The target is EV385_6231, a UPF0303 family protein from Actinomycetes; the sequence shown may be one domain of it.

Target sequence: MSDDDAELLRRLREQEERLIFTRFDHTDAWRLGCRLVDLATQRRLPVAVDIRHGTQQVFHAALPGSSADNDAWIARKSRVVFRFGESSYLVGRRLAAKGATLAAYGVDPAQFAAHGGAFPVRVRDVGVVGVVTASGLPQADDHALVVEAIEAHLAS

Starting binder, a nanobody: QLQLVESGGGLVQAGGSMRLSCAASGSIGTSSMGWHRQAPGKQRELVAAIWLTTTEYDDSVKGRFTISRDNTKNTVYLQMNSLKVEDTAVYYCARYDTVSGKWAYWGQGTQVTVSS

Folding the sequences together gives this model.
Amino acid sequence: MSDDDAELLRRLREQEERLIFTRFDHTDAWRLGCRLVDLATQRRLPVAVDIRHGTQQVFHAALPGSSADNDAWIARKSRVVFRFGESSYLVGRRLAAKGATLAAYGVDPAQFAAHGGAFPVRVRDVGVVGVVTASGLPQADDHALVVEAIEAHLAS
Amino acid sequence: QLQLVESGGGLVQAGGSMRLSCAASGSIGTSSMGWHRQAPGKQRELVAAIWLTTTEYDDSVKGRFTISRDNTKNTVYLQMNSLKVEDTAVYYCARYDTVSGKWAYWGQGTQVTVSS
């Protein structure tokens, strides 16, 4: 594992340990979703964004340039978060560092994607209750967009 | 607090080239960075913006201007080629503040004057 790979994994773990919600209801989801759309619109990003609270879709927006294929990617990325309790980017990079794939976990690759863009909504003293997902950019950028929105939400 | 300092402006003949620099006092992270300009009697307008691998340009500068960044130097650049008299303006660097939803941390600006 390269020094750059090890550093990325450390930063991703720190990020997921730091970005903890104190609450996450439908109002929080709406505010966070609107922030995602504002960022993506200002930057003219061809993305779809999605927020899940458990099994409920509580926010979804498809911006110009996105397609139904992005919705399929959202579903596959978010399933990784619900299964592993970690962002789809962190899971993907950890598997790559081990020389492994999701196949080692017996999951259907049509249903799971360990690629950046989905991030857990972890609530203090509760655990993972939801997922925030973007699809339409290179995977590191999808991840960075979601993280930036969460950071701004928690700072506001 | 983040501070941005523009440099590289001056007088140039039409058709010429110029490179502007925007030095940040700290990490610019993953935030959007932008070059804006204000011509006499006009409102400040976004000229070019960069966020990670994504760039955006005002239609009037597409193909002539290139925005880039060097995160190791915390510096954003604007390469301006094929300059026109209408590019004459004060050029400002700013960072997009995601919390407020506005461009912020404006530098003092650098004058670019294009003579015919």

The target site combines helix and loop residues from two stretches. One presents Arg35, Leu39, Gln42, Arg43, Arg44 and Leu45, and the other Leu137, Pro138, Asp141, Ala144, Leu145, Glu148, Ala152 and Ala155. Numbering runs sequentially along each chain and follows no antibody scheme.

All structures and outcomes here are computed, with no assay behind them. Each step makes replacements in the template, the best binder so far, and is judged against it.

## Step 1

What does p.Glu56Asn do in CDR2?

Prediction: The modelled interface improves greatly, and this variant becomes the template. Glu56 forms a salt bridge with target Arg44. Asn56 still rests against that arginine and hydrogen-bonds to the backbone of target Arg43, which may be worth more here than the charge pair.

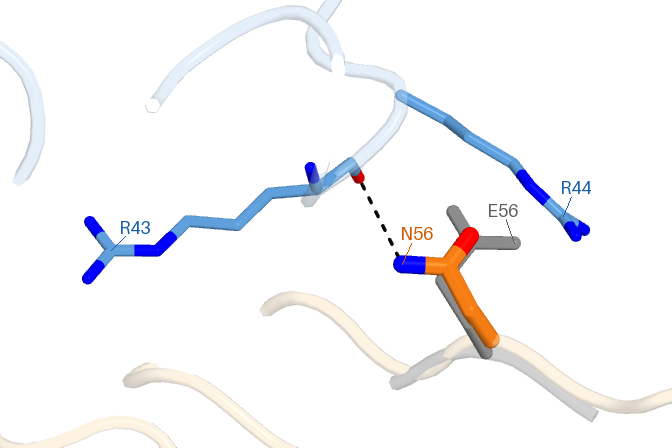
p.Glu56Asn beside target Arg43 and Arg44, with the old side chain gray, the new one orange and target residues blue. Throughout, dashed lines are the polar contacts of just the one model drawn; the text follows the consensus of the predictions, so the two can differ.

## Step 2

How does p.Ser32Tyr fare in CDR1?

Prediction: Predicted binding is reduced, so Ser32 stays. The ring lies against target Gln42 and Arg43 but gives up serine's hydrogen bond to Arg43. A new bond from binder Tyr96 to Gln42 apparently does not compensate.

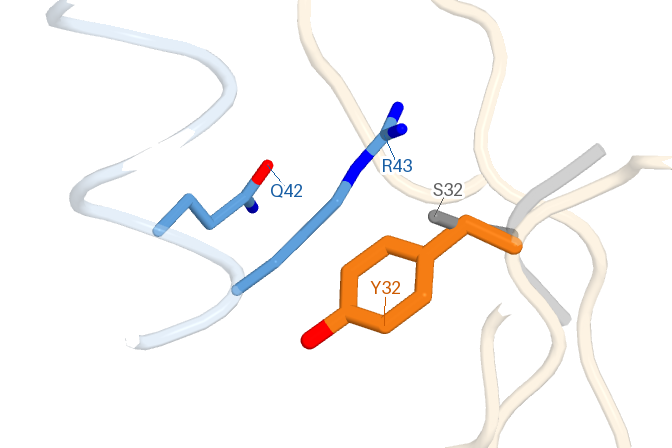
p.Ser32Tyr with target Gln42 and Arg43.

## Step 3

What follows from p.Thr54Met in CDR2?

Prediction: It is predicted to destabilize the complex severely and is dropped. Thr54 touches target Leu45, while methionine also reaches Leu137 and Pro138. These added nonpolar contacts do not explain the loss.

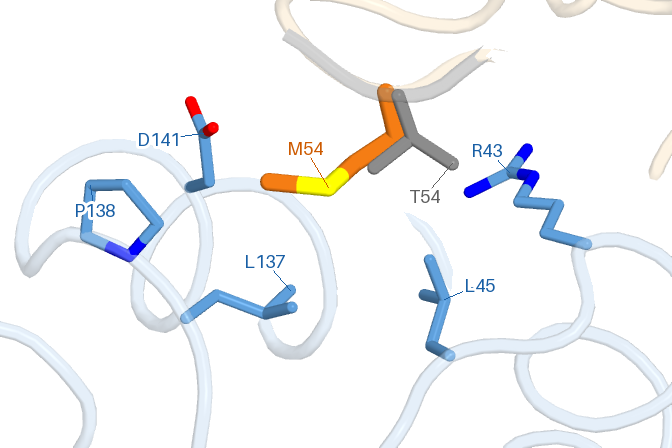
p.Thr54Met with target Arg43, Leu45, Leu137, Pro138 and Asp141.

## Step 4

What is the effect of p.Thr98Lys in CDR3?

Prediction: The predicted effect is strongly negative, and the template stands. Thr98 fits against target Leu39, Glu148 and Ala152, hydrogen-bonding to Glu148 and, through its backbone, to Arg35. The lysine variant cannot be placed reliably; its long, positive side chain may fit poorly near Arg35.

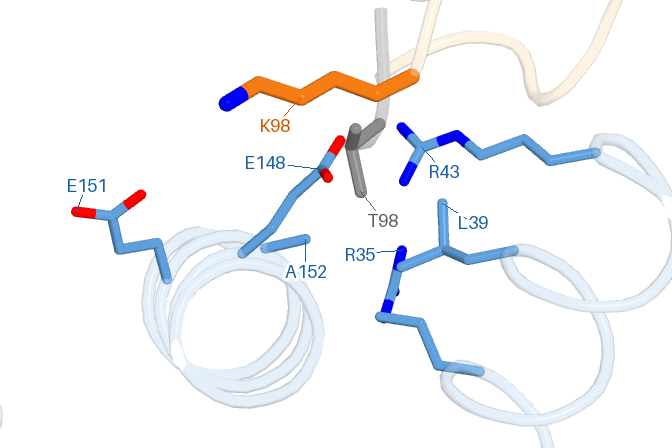
p.Thr98Lys with target Arg35, Leu39, Arg43, Glu148, Glu151 and Ala152.

## Step 5

How does CDR2 respond to p.Trp51Arg + p.Leu52His + p.Thr53Arg?

Prediction: The modelled interface deteriorates sharply, and none is kept. In the template, Trp51 covers a largely nonpolar patch, Leu52 touches target Asp141, and Thr53 hydrogen-bonds to that aspartate. The variant's pose is uncertain, and no single replacement can be blamed.

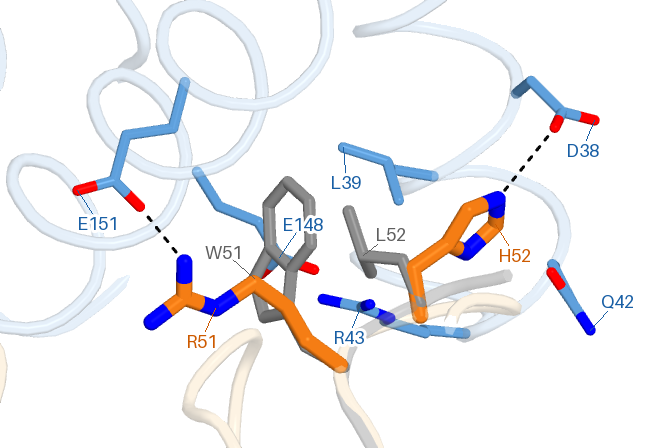
p.Trp51Arg + p.Leu52His with target Asp38, Leu39, Gln42, Arg43, Glu148 and Glu151, the template overlaid on the new pose.

## Step 6

What about p.Trp51Tyr alone?

Prediction: By the model, this variant is far less likely to bind, so Trp51 remains. Tryptophan spans target Arg43, Leu45, Leu137, Asp141, Ala144 and Leu145. Tyrosine yields no dependable pose, suggesting that a smaller, more polar aromatic cannot cover this patch.

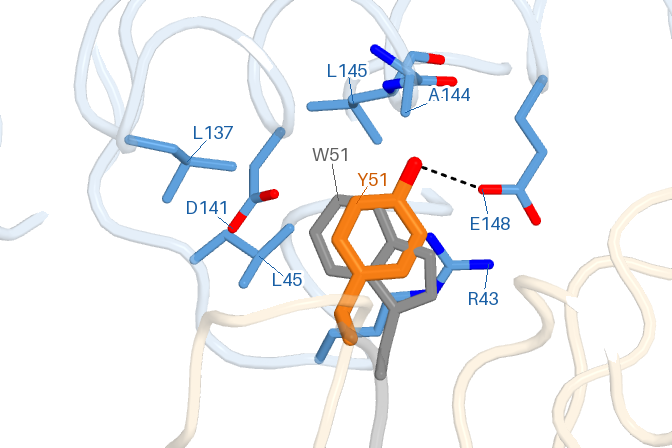
p.Trp51Tyr with target Arg43, Leu45, Leu137, Asp141, Ala144, Leu145 and Glu148.

## Step 7

How does p.Thr98Ser fare in CDR3?

Prediction: Predicted binding is improved, and Ser98 enters the template. Serine keeps the hydrogen bonds to target Arg35 and Glu148 but loses contact with Leu39 and Ala152. Binder framework residue Lys62 also no longer sits near target Arg44, which may ease repulsion; the local contacts alone do not explain the gain.

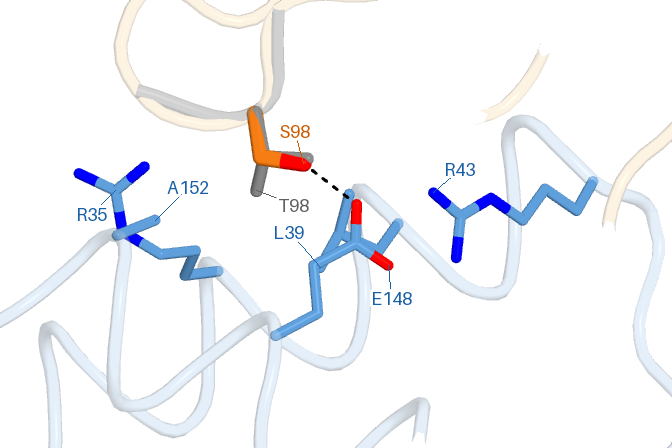
p.Thr98Ser with target Arg35, Leu39, Arg43, Glu148 and Ala152.

## Step 8

What does p.Thr54Ala + p.Tyr96Asp + p.Ser98Glu do across CDR2 and CDR3?

Prediction: The set is predicted to destabilize the complex greatly and is discarded. In the template, Thr54 meets target Leu45, Tyr96 lies against Leu39 and Gln42, and Ser98 bonds to Glu148. Lost packing and an acid facing Glu148 could both contribute, but the new pose is unreliable.

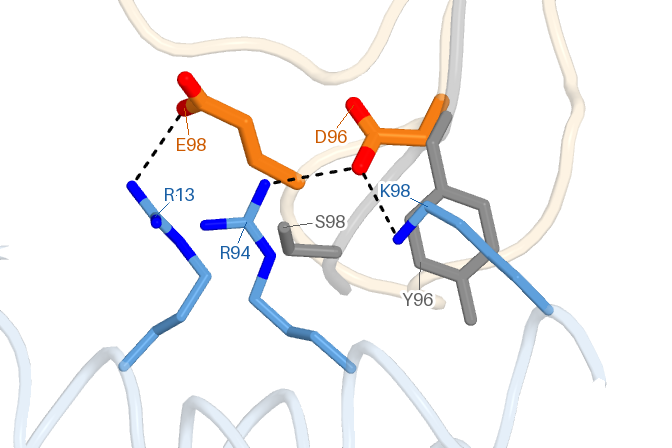
p.Tyr96Asp + p.Ser98Glu with target Arg13, Arg94 and Lys98, the template overlaid on the new pose.

## Step 9

What results from p.Ser32Leu + p.Thr53Ser + p.Thr54Trp?

Prediction: Predicted binding is essentially unchanged, and the template stays. Leu32 trades the hydrogen bond to target Arg43 for packing against Gln42 and Arg43, while Ser53 only grazes Asp141. Trp54 bonds to that aspartate and covers target Leu45, Pro46 and Leu137. Binder Tyr96 also gains a bond to Gln42, and Val99 reaches target Ala155. Gains and losses may cancel.

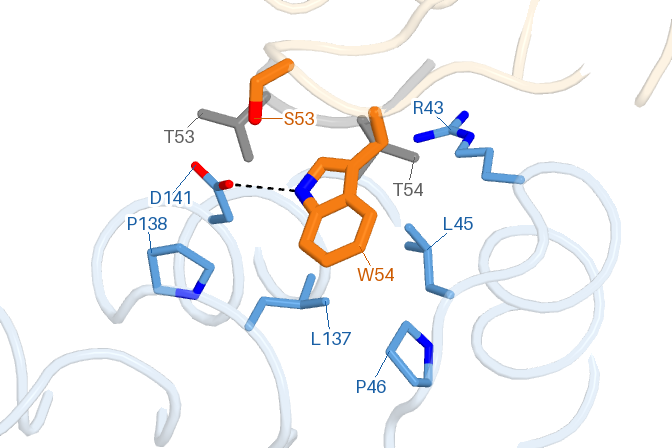
p.Thr53Ser + p.Thr54Trp with target Arg43, Leu45, Pro46, Leu137, Pro138 and Asp141.

## Step 10

How does p.Ser32Leu + p.Thr53Gln + p.Asn56Trp compare?

Prediction: Predicted binding is greatly reduced, and the set is dropped. The three original residues hydrogen-bond to the target, Ser32 and Asn56 to Arg43 and Thr53 to Asp141. Disturbing them together may be why no trustworthy pose emerges.

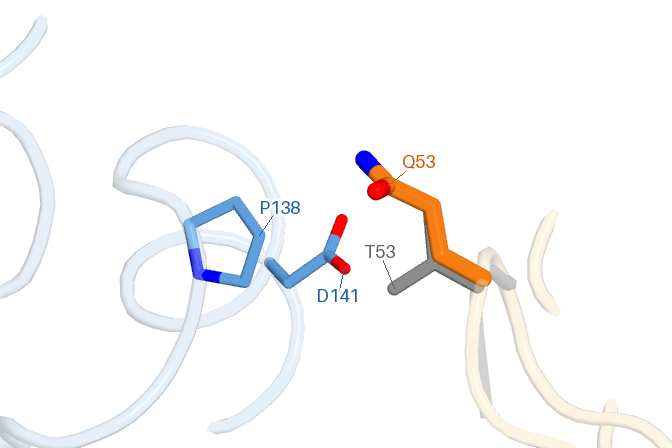
p.Thr53Gln with target Pro138 and Asp141.

## Step 11

What does p.Thr53Ser do by itself?

Prediction: The predicted effect is about neutral, so Thr53 is retained. Serine preserves the hydrogen bond to target Asp141 and adds one through its backbone. Threonine's methyl group seems dispensable.

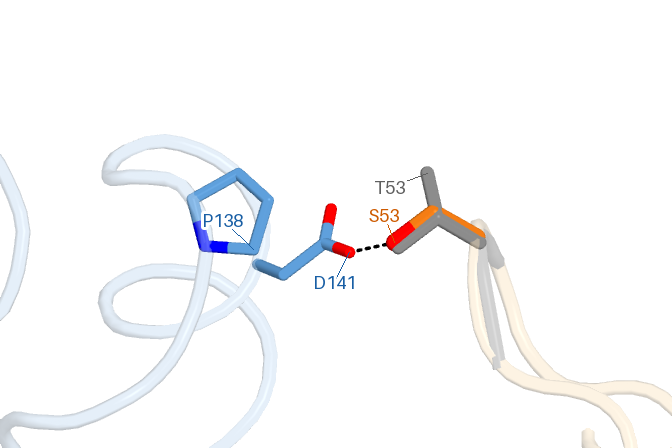
p.Thr53Ser with target Pro138 and Asp141.

## Step 12

And p.Thr53Asp at the same position?

Prediction: The modelled interface deteriorates greatly, and Thr53 again stays. Asp53 loses the bond to target Asp141 and makes no lasting contact, plausibly because the two acids repel. Binder Lys62 also comes close to the similarly charged target Arg44.

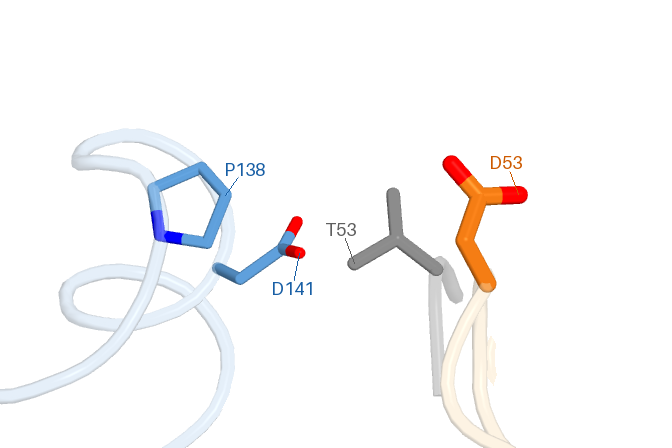
p.Thr53Asp with target Pro138 and Asp141.

## Step 13

What follows from p.Ser32Arg + p.Thr54Arg + p.Trp103Leu, one in each CDR?

Prediction: The predicted effect is strongly negative, and none is carried forward. In the template, Ser32 bonds to target Arg43, Thr54 touches Leu45, and Trp103 just brushes Gln42. Added positive charges may clash with the site's arginines, though the pose is too uncertain to tell.

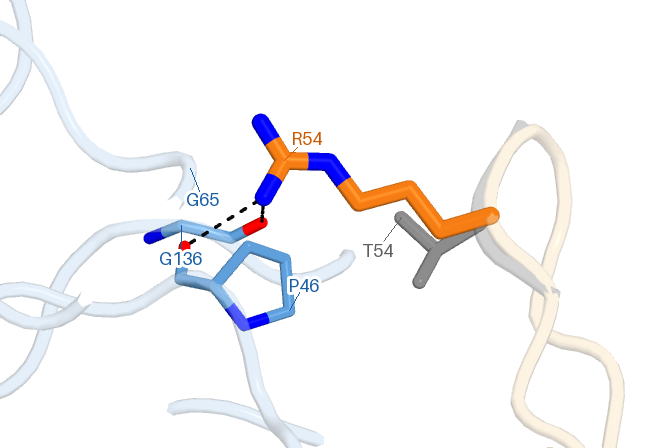
p.Thr54Arg with target Pro46, Gly65 and Gly136, the template overlaid on the new pose.

## Step 14

How does p.Tyr57Ala + p.Tyr96Val + p.Trp103Met fare?

Prediction: The model rates this variant much less likely to bind, leaving the template in place. Tyr96 normally rests on target Leu39 and Gln42, while Tyr57 in CDR2 skims Arg44 and Trp103 skims Gln42. Without these rings the pose is unresolved, perhaps because they also support the binder's loops.

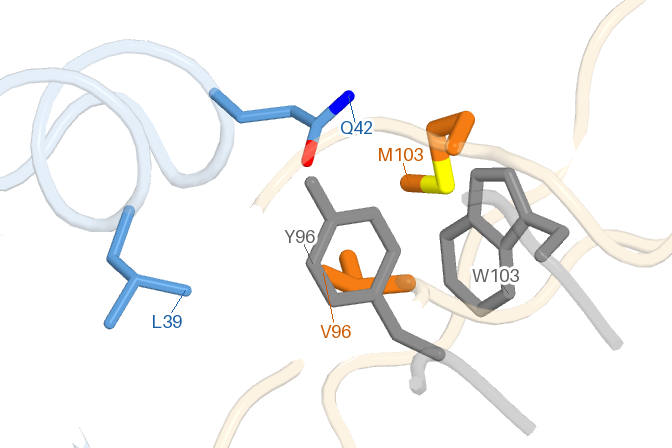
p.Tyr96Val + p.Trp103Met with target Leu39 and Gln42.

## Step 15

What is the effect of p.Ser32His + p.Leu52Phe + p.Tyr96Leu?

Prediction: Predicted binding falls steeply, and the set is discarded. It alters the residues that bond to target Arg43, touch Asp141, and cover Leu39 and Gln42, respectively. With no reliable placement, the contacts cannot show which change matters most.

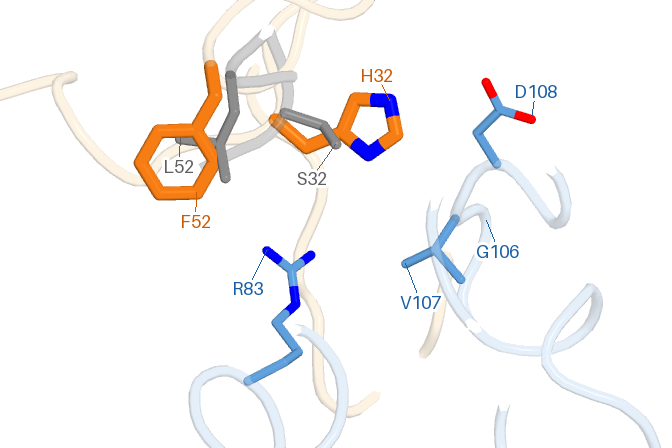
p.Ser32His + p.Leu52Phe with target Arg83, Gly106, Val107 and Asp108, the template overlaid on the new pose.

## Step 16

What does p.Asn56Arg do in CDR2?

Prediction: It is predicted to destabilize the complex, so Asn56 stays. The hydrogen bond shifts from the backbone of target Arg43 to that of Gln42. Arg56 still leans on target Arg44, but the neighboring positive charges probably repel.

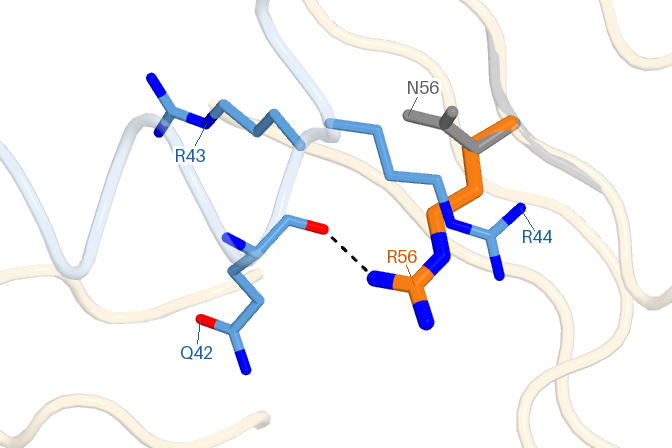
p.Asn56Arg with target Gln42, Arg43 and Arg44.

## Step 17

What results from p.Ser32Glu + p.Ser98Thr + p.Lys102Asp?

Prediction: The set is predicted to stabilize the complex, and all three are kept. Where Ser32 hydrogen-bonds to target Arg43, Glu32 lies against it, forms a salt bridge and also bonds to Gln42. Thr98 regains contact with target Leu39 and Ala152 while keeping both hydrogen bonds. Position 102 in CDR3 has no consistent target contact before or after. The salt bridge is a plausible contributor, but it is not tested alone.

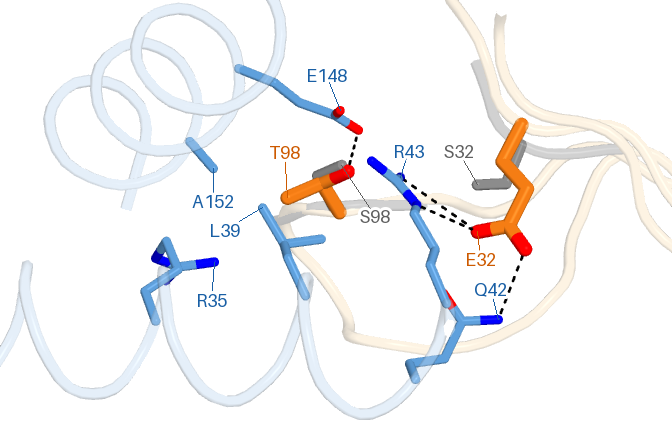
p.Ser32Glu + p.Ser98Thr with target Arg35, Leu39, Gln42, Arg43, Glu148 and Ala152.

## What the predictions favor

The best design carries p.Ser32Glu + p.Glu56Asn + p.Lys102Asp, with position 98 back at threonine. Its interface is modelled with confidence, and its predicted binding is far better than that of the starting binder.

Final sequence: QLQLVESGGGLVQAGGSMRLSCAASGSIGTSEMGWHRQAPGKQRELVAAIWLTTTNYDDSVKGRFTISRDNTKNTVYLQMNSLKVEDTAVYYCARYDTVSGDWAYWGQGTQVTVSS

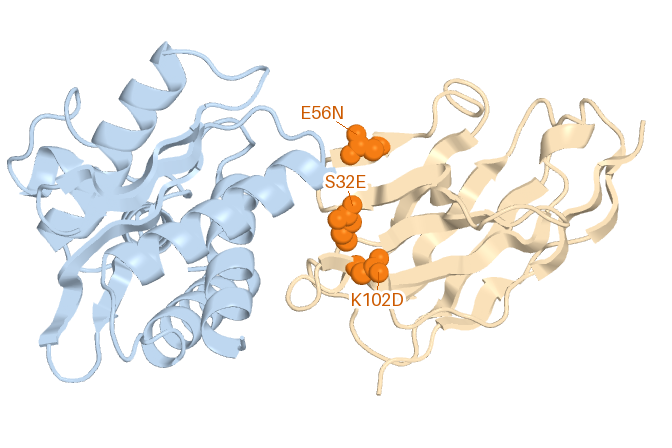
The final complex, with the target pale blue, the binder pale orange and side chains that differ from the start as orange spheres.

The predictions favor a binder with tryptophan at 51 over the target's leucine-rich patch, surrounded by compact hydrogen-bonding residues. These are threonine or serine at 53 for target Asp141, asparagine at 56 for the Arg43 backbone, and serine or threonine at 98 for Glu148 and Arg35. Serine is preferred at 98 when compared alone, although the best design has threonine.

Glutamate at binder position 32 appears to suit target Arg43, on the evidence of one combination. Binder Tyr96 against Gln42 and Leu52 against Asp141 seem worth keeping, though both are replaced only in groups. Threonine serves at 54, where tryptophan is tolerated in one combination but methionine alone is strongly disfavored.

The predictions argue against tyrosine at 32 or 51, aspartate at 53, arginine at 56 and lysine at 98. More broadly, they disfavor like charges facing target Asp141 or Arg44, and extra contact by itself is no guarantee of better predicted binding.